# Substitutions in a nanobody against a DUF6916 protein

The target was a DUF6916 domain-containing protein from a Verrucomicrobiota bacterium.

Target sequence: MLDLATVRREQFAVCLDQDFEIIFTDGVLPVKLVEAKRWGPDQPPNIRQPFTITFRGESNLRLPQSTYKMRNPNLGEMDIFLVQIAADANSSTFEAVFNTRRSQRNTKKRTPL

Starting nanobody, numbered sequentially along the chain: QVQLVESGGGLVQAGGSLRLSCAASGRTFSLALMGWFRQAQGKEREFVATIRRRDGSTYYTNSVKGRFTISRDDATNTVYLQMNSLKPEDTAIYYCAAALVVLKGTYTDAAGMNYWGQGTQVTVSS

Computed backbone of the complex, before any changes:
């Protein structure tokens, strides 16, 4: 059971090239995790380094940007906001962006920007 | 991946009937929507009929309502189009199409389909 408020890029990185499913009322859409990369300035260890993940799916698919229920055998179920960034004759490409998050420990003062 | 194979097309006189079949092979358990589109010479591909796997709901373009019936055999992932009272304007290449999921506004939209067959010619003579 993945906690997206605290998830780190590395948890997705070990699932590169694995299958994920986007779950709909009617049917499931298989996608493959093809990229997990960091972005933005370096963060202190207790603040999540921002990252993106990229999925590739079937050609000619059009999905509106939204939060989708997804699952993967190793990570379990998760609700991920996806934006479709490409669609062509060979594949469809979706991106999720994860911004900074503080640690779940709440005993520390805020860190500077 | 899914392959769709159409059959049953041919030449028929106006007022006649044909039954089209489309057999799906490969990942057959996951097709949420199947149906038929057609393309007449010099025209864009247009929606004809679809059937939803979950509840059997059917959708038809207005010009075929009452004459065409779509049906499905879930055990074989095969969809049929019974075409009665055929008219010369029904002449077209008929394409089977299938979607893995049902998306908003896609029951009748080609853009929501993931897989397409090669097409089968239907010709209706006067």
């Amino acid at each position: 059971m993945l906690d997206l408020a605290t998830v780190r890029r590395e948890q997705f990185a070990v699932c590169l090239d694995q299958d994920f499913e986007i779950i709909f009322t009617d049917g499931v859409l298989p996608v493959k995790l093809v990229e997990a990369k960091r972005w933005g300035p370096d963060q202190p260890p207790n603040i999540r380094q921002p990252f993106t993940i990229t999925f590739r799916g079937e050609s000619n698919l059009r999905l509106p940007q939204s939060t989708y229920k997804m699952r993967n055998p190793n990570l379990g179920e998760m609700d991920i906001f996806l934006v479709q960034i490409a669609a062509d004759a060979n594949s469809s490409t979706f991106e999720a962006v994860f911004n900074t998050r503080r640690s779940q420990r709440n005993t520390k003062k805020r860190t500077p920007l | 991946q899914v392959q769709l194979v159409e059959s049953g097309g041919g030449l028929v006189q106006a007022g006649g009937s044909l039954r089209l079949s489309c057999a799906a092979s490969g990942r057959t358990f996951s097709l949420a929507l199947m149906g038929w589109f057609r393309q007449a010479q010099g025209k864009e591909r247009e929606f004809v009929a679809t059937i939803r796997r979950r509840d059997g709901s059917t959708y038809y373009t207005n010009s075929v309502k009452g004459r065409f019936t779509i049906s499905r055999d879930d055990a074989t992932n095969t969809v049929y189009l019974q075409m009665n009272s055929l008219k010369p304007e029904d002449t077209a290449i008929y394409y089977c199409a299938a979607a893995l999921v049902v998306l908003k506004g896609t029951y009748t939209d080609a853009a929501g389909m993931n897989y397409w067959g090669q097409g089968t010619q239907v010709t209706v003579s006067s």

Every structure and effect here came from comparing computer predictions of the interface, not from measurement.

## Round 1: Ile27 and Tyr32

Isoleucine in place of the nanobody's Arg27 and tyrosine in place of Ala32, both in CDR1, gave a large predicted loss of affinity. Arg27 had no stable partner, but Ala32 lay against target Asp26. The variant could not be placed reliably, perhaps because a ring crowded a space suited to a methyl group.

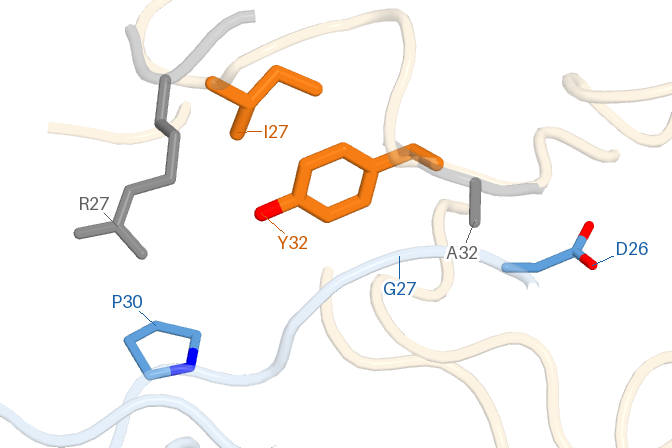
Ile27 and Tyr32 are overlaid on the earlier pose near target Asp26, Gly27 and Pro30, with old side chains gray, new ones orange and target residues blue. The close-ups each come from a single predicted structure, whose polar contacts are dashed; the text counts only contacts that most of the models share.

## Round 2: Arg100 and Thr101

The starting design remained the template. Arginine in place of Leu100 and threonine in place of Val101 were expected to reduce affinity sharply. Both original CDR3 residues touched target Leu29, and Val101 also met Phe24, Gly27 and Val28. No dependable pose emerged, suggesting that this polar pair suited the hydrophobic patch poorly.

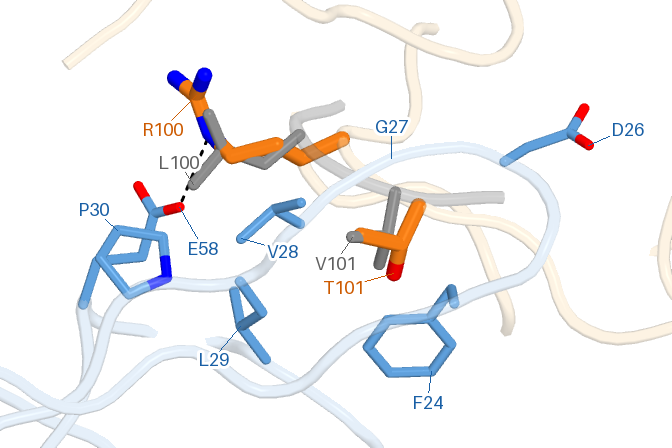
Arg100 and Thr101 are shown with target Phe24, Val28 and Leu29.

## Round 3: Tyr54 and Tyr103

With tyrosine in place of both Arg54 and Leu103, the nanobody was expected to be a far weaker binder. Arg54 in CDR2 had formed a salt bridge with target Asp26, while Leu103 in CDR3 rested on target Phe24 and Leu63. The new pose was uncertain, and either lost charge or added bulk could have been responsible.

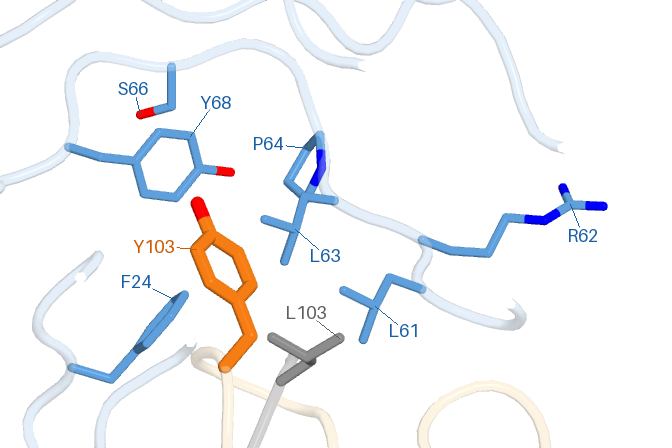
Tyr103 appears with target Phe24, Leu63 and Pro64.

## Round 4: Arg100 and Ser102

Arginine in place of Leu100 with serine in place of Val102 brought a large predicted loss. Val102 had pressed against target Asp26, their backbones sharing a hydrogen bond. Serine could in principle keep that bond but offers less packing surface, while arginine put a charge where leucine had met target Leu29. No trustworthy pose was available to check either idea.

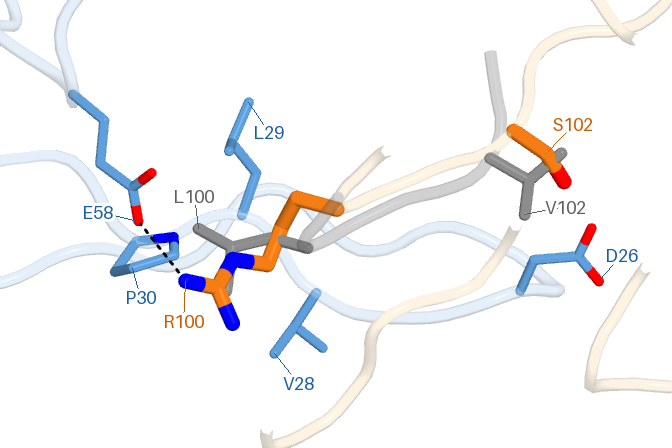
Arg100 and Ser102 are drawn with target Asp26 and Leu29.

## Round 5: Gly101 and Pro103

Glycine in place of Val101 and proline in place of Leu103 were expected to reduce affinity. Both old side chains had contacted target Phe24, and the variant had no well-defined placement. Glycine loosens a backbone and proline constrains it, so the loop's shape may have suffered along with its packing.

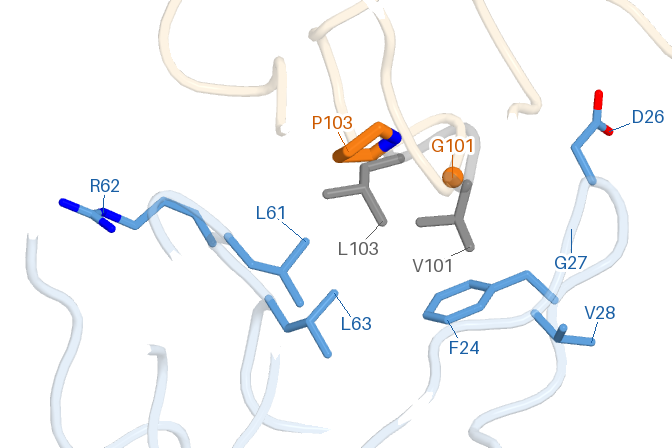
Gly101 and Pro103 are superimposed on the earlier pose beside target Phe24 and Leu63.

## Round 6: Ile102 and Gln114

Isoleucine in place of Val102 and glutamine in place of Asn114 were expected to enhance affinity. Ile102 preserved the packing and backbone hydrogen bond with target Asp26. Later in CDR3, Asn114 had only grazed target Leu61, whereas Gln114 settled against it and made a backbone hydrogen bond with target Asn60. The longer side chain may have helped, although neither substitution was tested alone. This variant became the template.

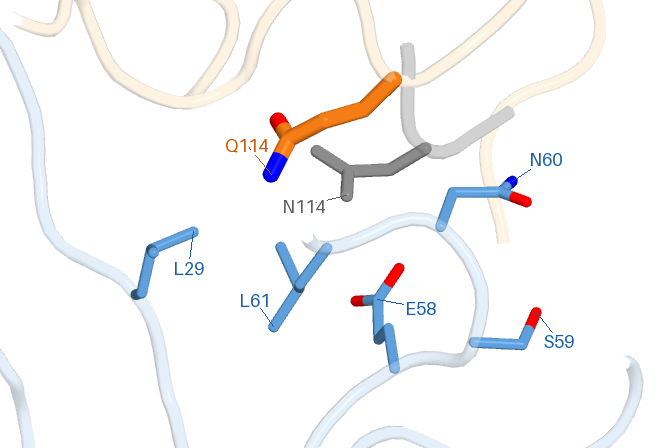
Gln114 is shown with target Asn60 and Leu61.

## Round 7: Ile101 and Glu115

Isoleucine in place of Val101 and glutamate in place of Tyr115 left predicted affinity about the same. Ile101 reached target Leu61 but gave up Asp26. At the end of CDR3, Glu115 lost the tyrosine's hydrogen bond to target Glu58, and the nanobody's Leu100 also slipped off target Leu29. Gains and losses may have cancelled, and the template was kept.

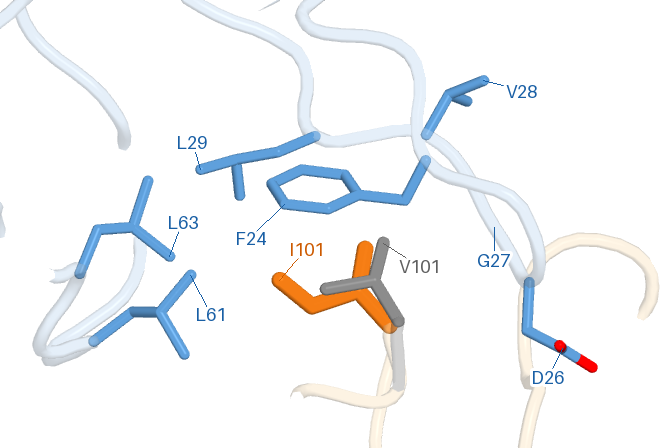
Ile101 appears among target Phe24, Leu29 and Leu61.

## Round 8: Val100 and Thr115

Valine in place of Leu100 and threonine in place of Tyr115 produced a predicted loss. Val100 no longer lay against target Leu29 and merely brushed Asp26, Gly27 and Val28, while Thr115 lost the bond to target Glu58. Both side chains were probably too short to reach the old partners.

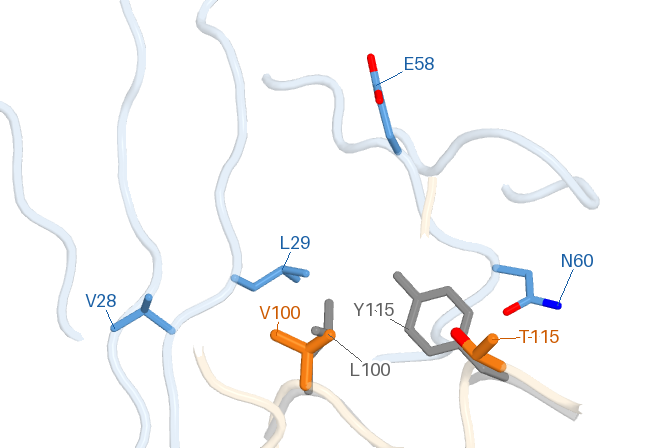
Val100 and Thr115 are drawn with target Leu29 and Glu58.

## Round 9: Tyr52 and Phe114

Tyrosine in place of Arg52 and phenylalanine in place of Gln114 were expected to make a much weaker binder. Arg52 in CDR2 had supplied a second salt bridge to target Asp26, which neutral tyrosine could not replace, and Gln114 had engaged target Asn60 and Leu61. Without a reliable pose, lost charge pairing remained only a plausible explanation.

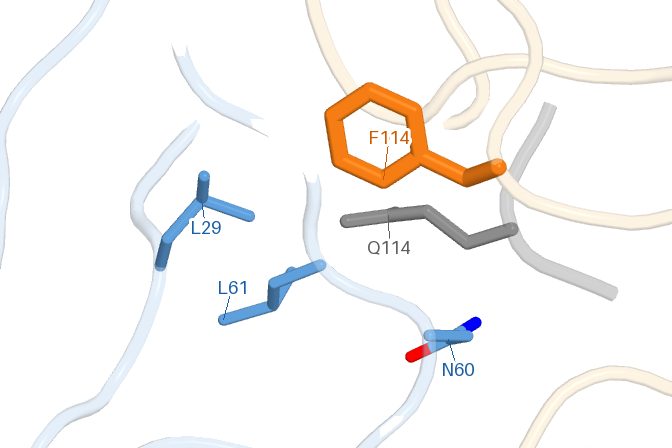
Phe114 is shown with target Leu29, Asn60 and Leu61.

## Round 10: Ala100 and Ser102

For alanine in place of Leu100 and serine in place of Ile102, the predicted loss was large. The old residues had leaned on target Leu29 and Asp26, respectively. Shrinking both probably removed too much nonpolar surface, and no convincing complex emerged.

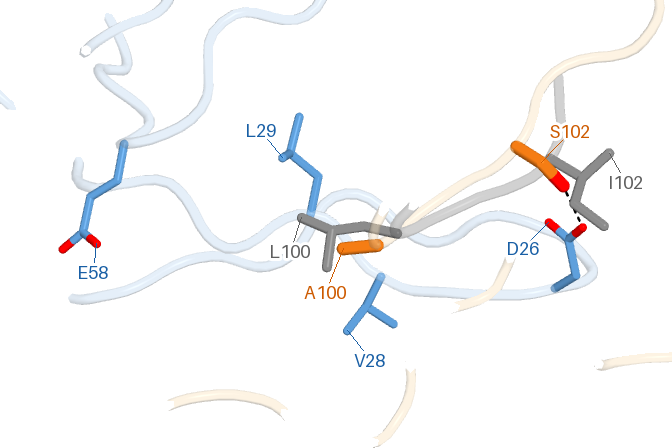
Ala100 and Ser102 appear with target Asp26 and Leu29.

## Round 11: Trp32 and Leu54

Tryptophan in place of Ala32 and leucine in place of Arg54 were expected to reduce affinity greatly. Both old residues had met target Asp26, and in this template Arg54 also bonded to the backbone of target Thr25. Leucine's side chain could make neither that hydrogen bond nor the salt bridge, and tryptophan may have been too bulky, though the pose was unresolved.

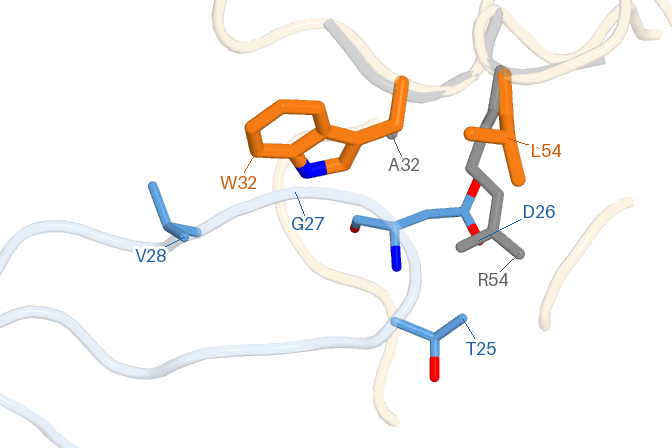
Trp32 and Leu54 are laid onto the earlier pose near target Thr25 and Asp26.

## Round 12: Lys32 and Arg102

Lysine in place of Ala32 and arginine in place of Ile102 led to a steep predicted loss. Both positions had touched target Asp26, so positive charges might have seemed attractive. However, the nanobody's Arg52 and Arg54 already paired with that carboxylate. The variant found no credible placement, possibly through crowding and repulsion among the cations.

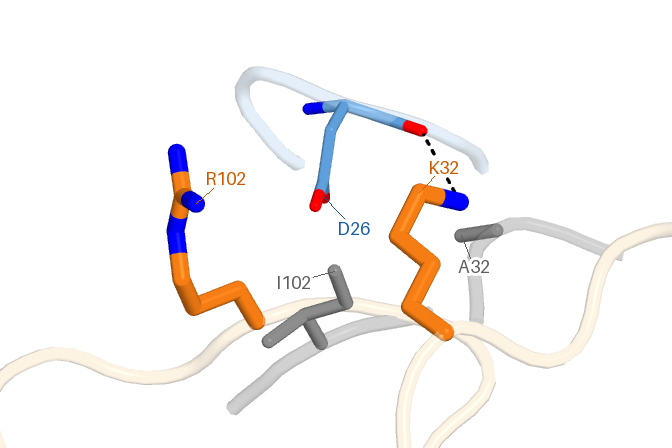
Lys32 and Arg102 are drawn with target Asp26.

## Round 13: Ala101 and Ile103

With alanine in place of Val101 and isoleucine in place of Leu103, the nanobody was expected to be a stronger binder. Ala101 retained target Phe24, Gly27 and Leu29 while releasing Asp26 and Val28. Ile103 kept target Phe24 and Leu63 and added Leu29 and Pro64. The smaller residue may have let its neighbor settle across the hydrophobic patch. Both substitutions entered the template.

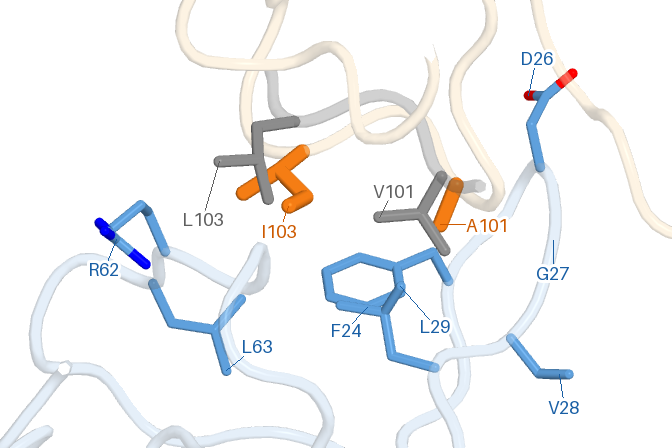
Ala101 and Ile103 are shown with target Phe24, Leu29 and Leu63.

## Round 14: Ile100 and Leu102

Isoleucine in place of Leu100 and leucine in place of Ile102 caused a large predicted loss. The old contacts, with target Leu29 and Asp26, gave way to an uncertain pose. Because these residues are isomers, shape was the likely cause. Branching near the backbone, as in valine and isoleucine, may have helped position 102 hold its hydrogen-bonded conformation.

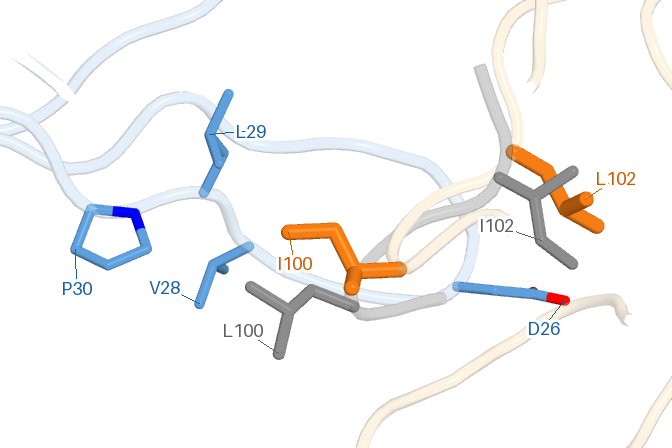
Ile100 and Leu102 appear with target Asp26 and Leu29.

## Round 15: Ile100 and Ile115

Isoleucine in place of both Leu100 and Tyr115 was expected to reduce affinity. Ile100 only skimmed target Leu29 and its neighbors, and position 115 lost an already faint contact with target Glu58. The nanobody's Ile103 and Gln114 also lost packing against target Leu29 and Asn60, respectively. Round 14 shared Ile100 and fared worse, suggesting that Leu102 was more disruptive than Ile115.

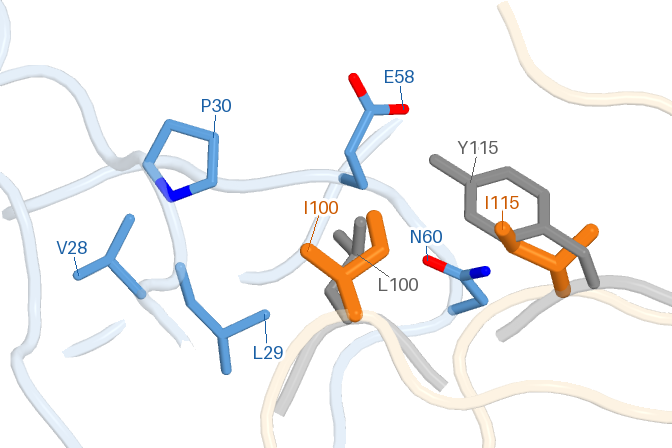
Ile100 and Ile115 are drawn with target Leu29, Glu58 and Asn60.

## Round 16: Pro28, Tyr101 and Pro110

Proline in place of Thr28, tyrosine in place of Ala101 and proline in place of Ala110 yielded a predicted gain. Tyr101 kept alanine's contacts, reached target Leu63 and hydrogen-bonded to the backbone of target Arg62. Meanwhile, Ile103 relinquished target Leu29 and Leu63, and Gln114 lost its bond to target Asn60.

A ring tipped with a hydroxyl plausibly suited a hydrophobic patch edged by exposed backbone. Neither Pro28 in CDR1 nor Pro110 in CDR3 made lasting target contact, but they may have stiffened their loops, so tyrosine could not take sole credit. All three were retained.

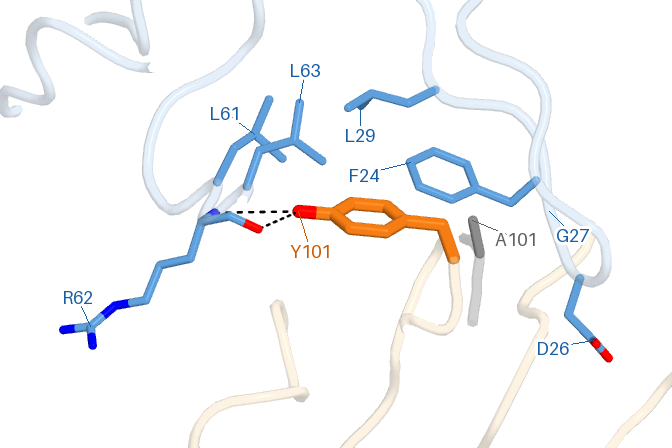
Tyr101 is shown with target Phe24, Leu29, Arg62 and Leu63.

## The resulting design and what the target favored

The round 16 design was the best overall and was expected to be a far stronger binder than the start, although its interface was predicted with only moderate confidence. It carried Pro28, Tyr101, Ile102, Ile103, Pro110 and Gln114.

Final sequence: QVQLVESGGGLVQAGGSLRLSCAASGRPFSLALMGWFRQAQGKEREFVATIRRRDGSTYYTNSVKGRFTISRDDATNTVYLQMNSLKPEDTAIYYCAAALYIIKGTYTDPAGMQYWGQGTQVTVSS

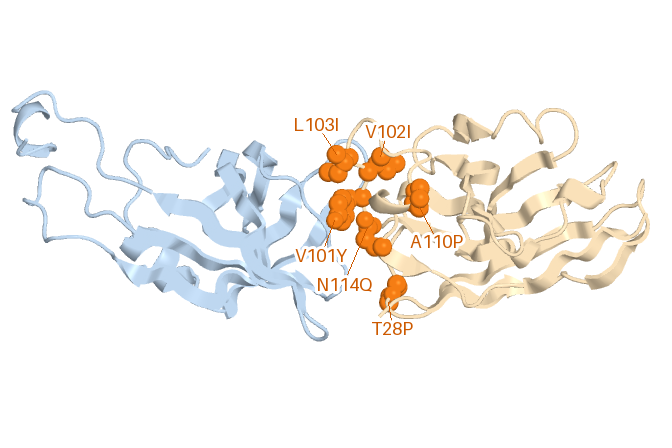
The whole complex shows the target in pale blue and the nanobody in pale orange, with side chains changed from the start as orange spheres.

Because substitutions always came in groups, preferences at single positions remained inferences. Around target Asp26, the predictions favored a nanobody with arginines at 52 and 54 for salt bridges, a small alanine at 32, and valine or isoleucine at 102 for packing beside the backbone hydrogen bond.

Across the target's hydrophobic patch of Phe24, Leu29, Leu63 and Pro64, they favored leucine at nanobody position 100, tyrosine at 101 and isoleucine at 103, with Tyr115 reaching target Glu58 nearby. Position 101 was the most adaptable, also accommodating alanine, valine and isoleucine.

The predictions disfavored combinations that replaced Leu100 or either arginine, enlarged Ala32, put serine, arginine or leucine at 102, or paired glycine at 101 with proline at 103.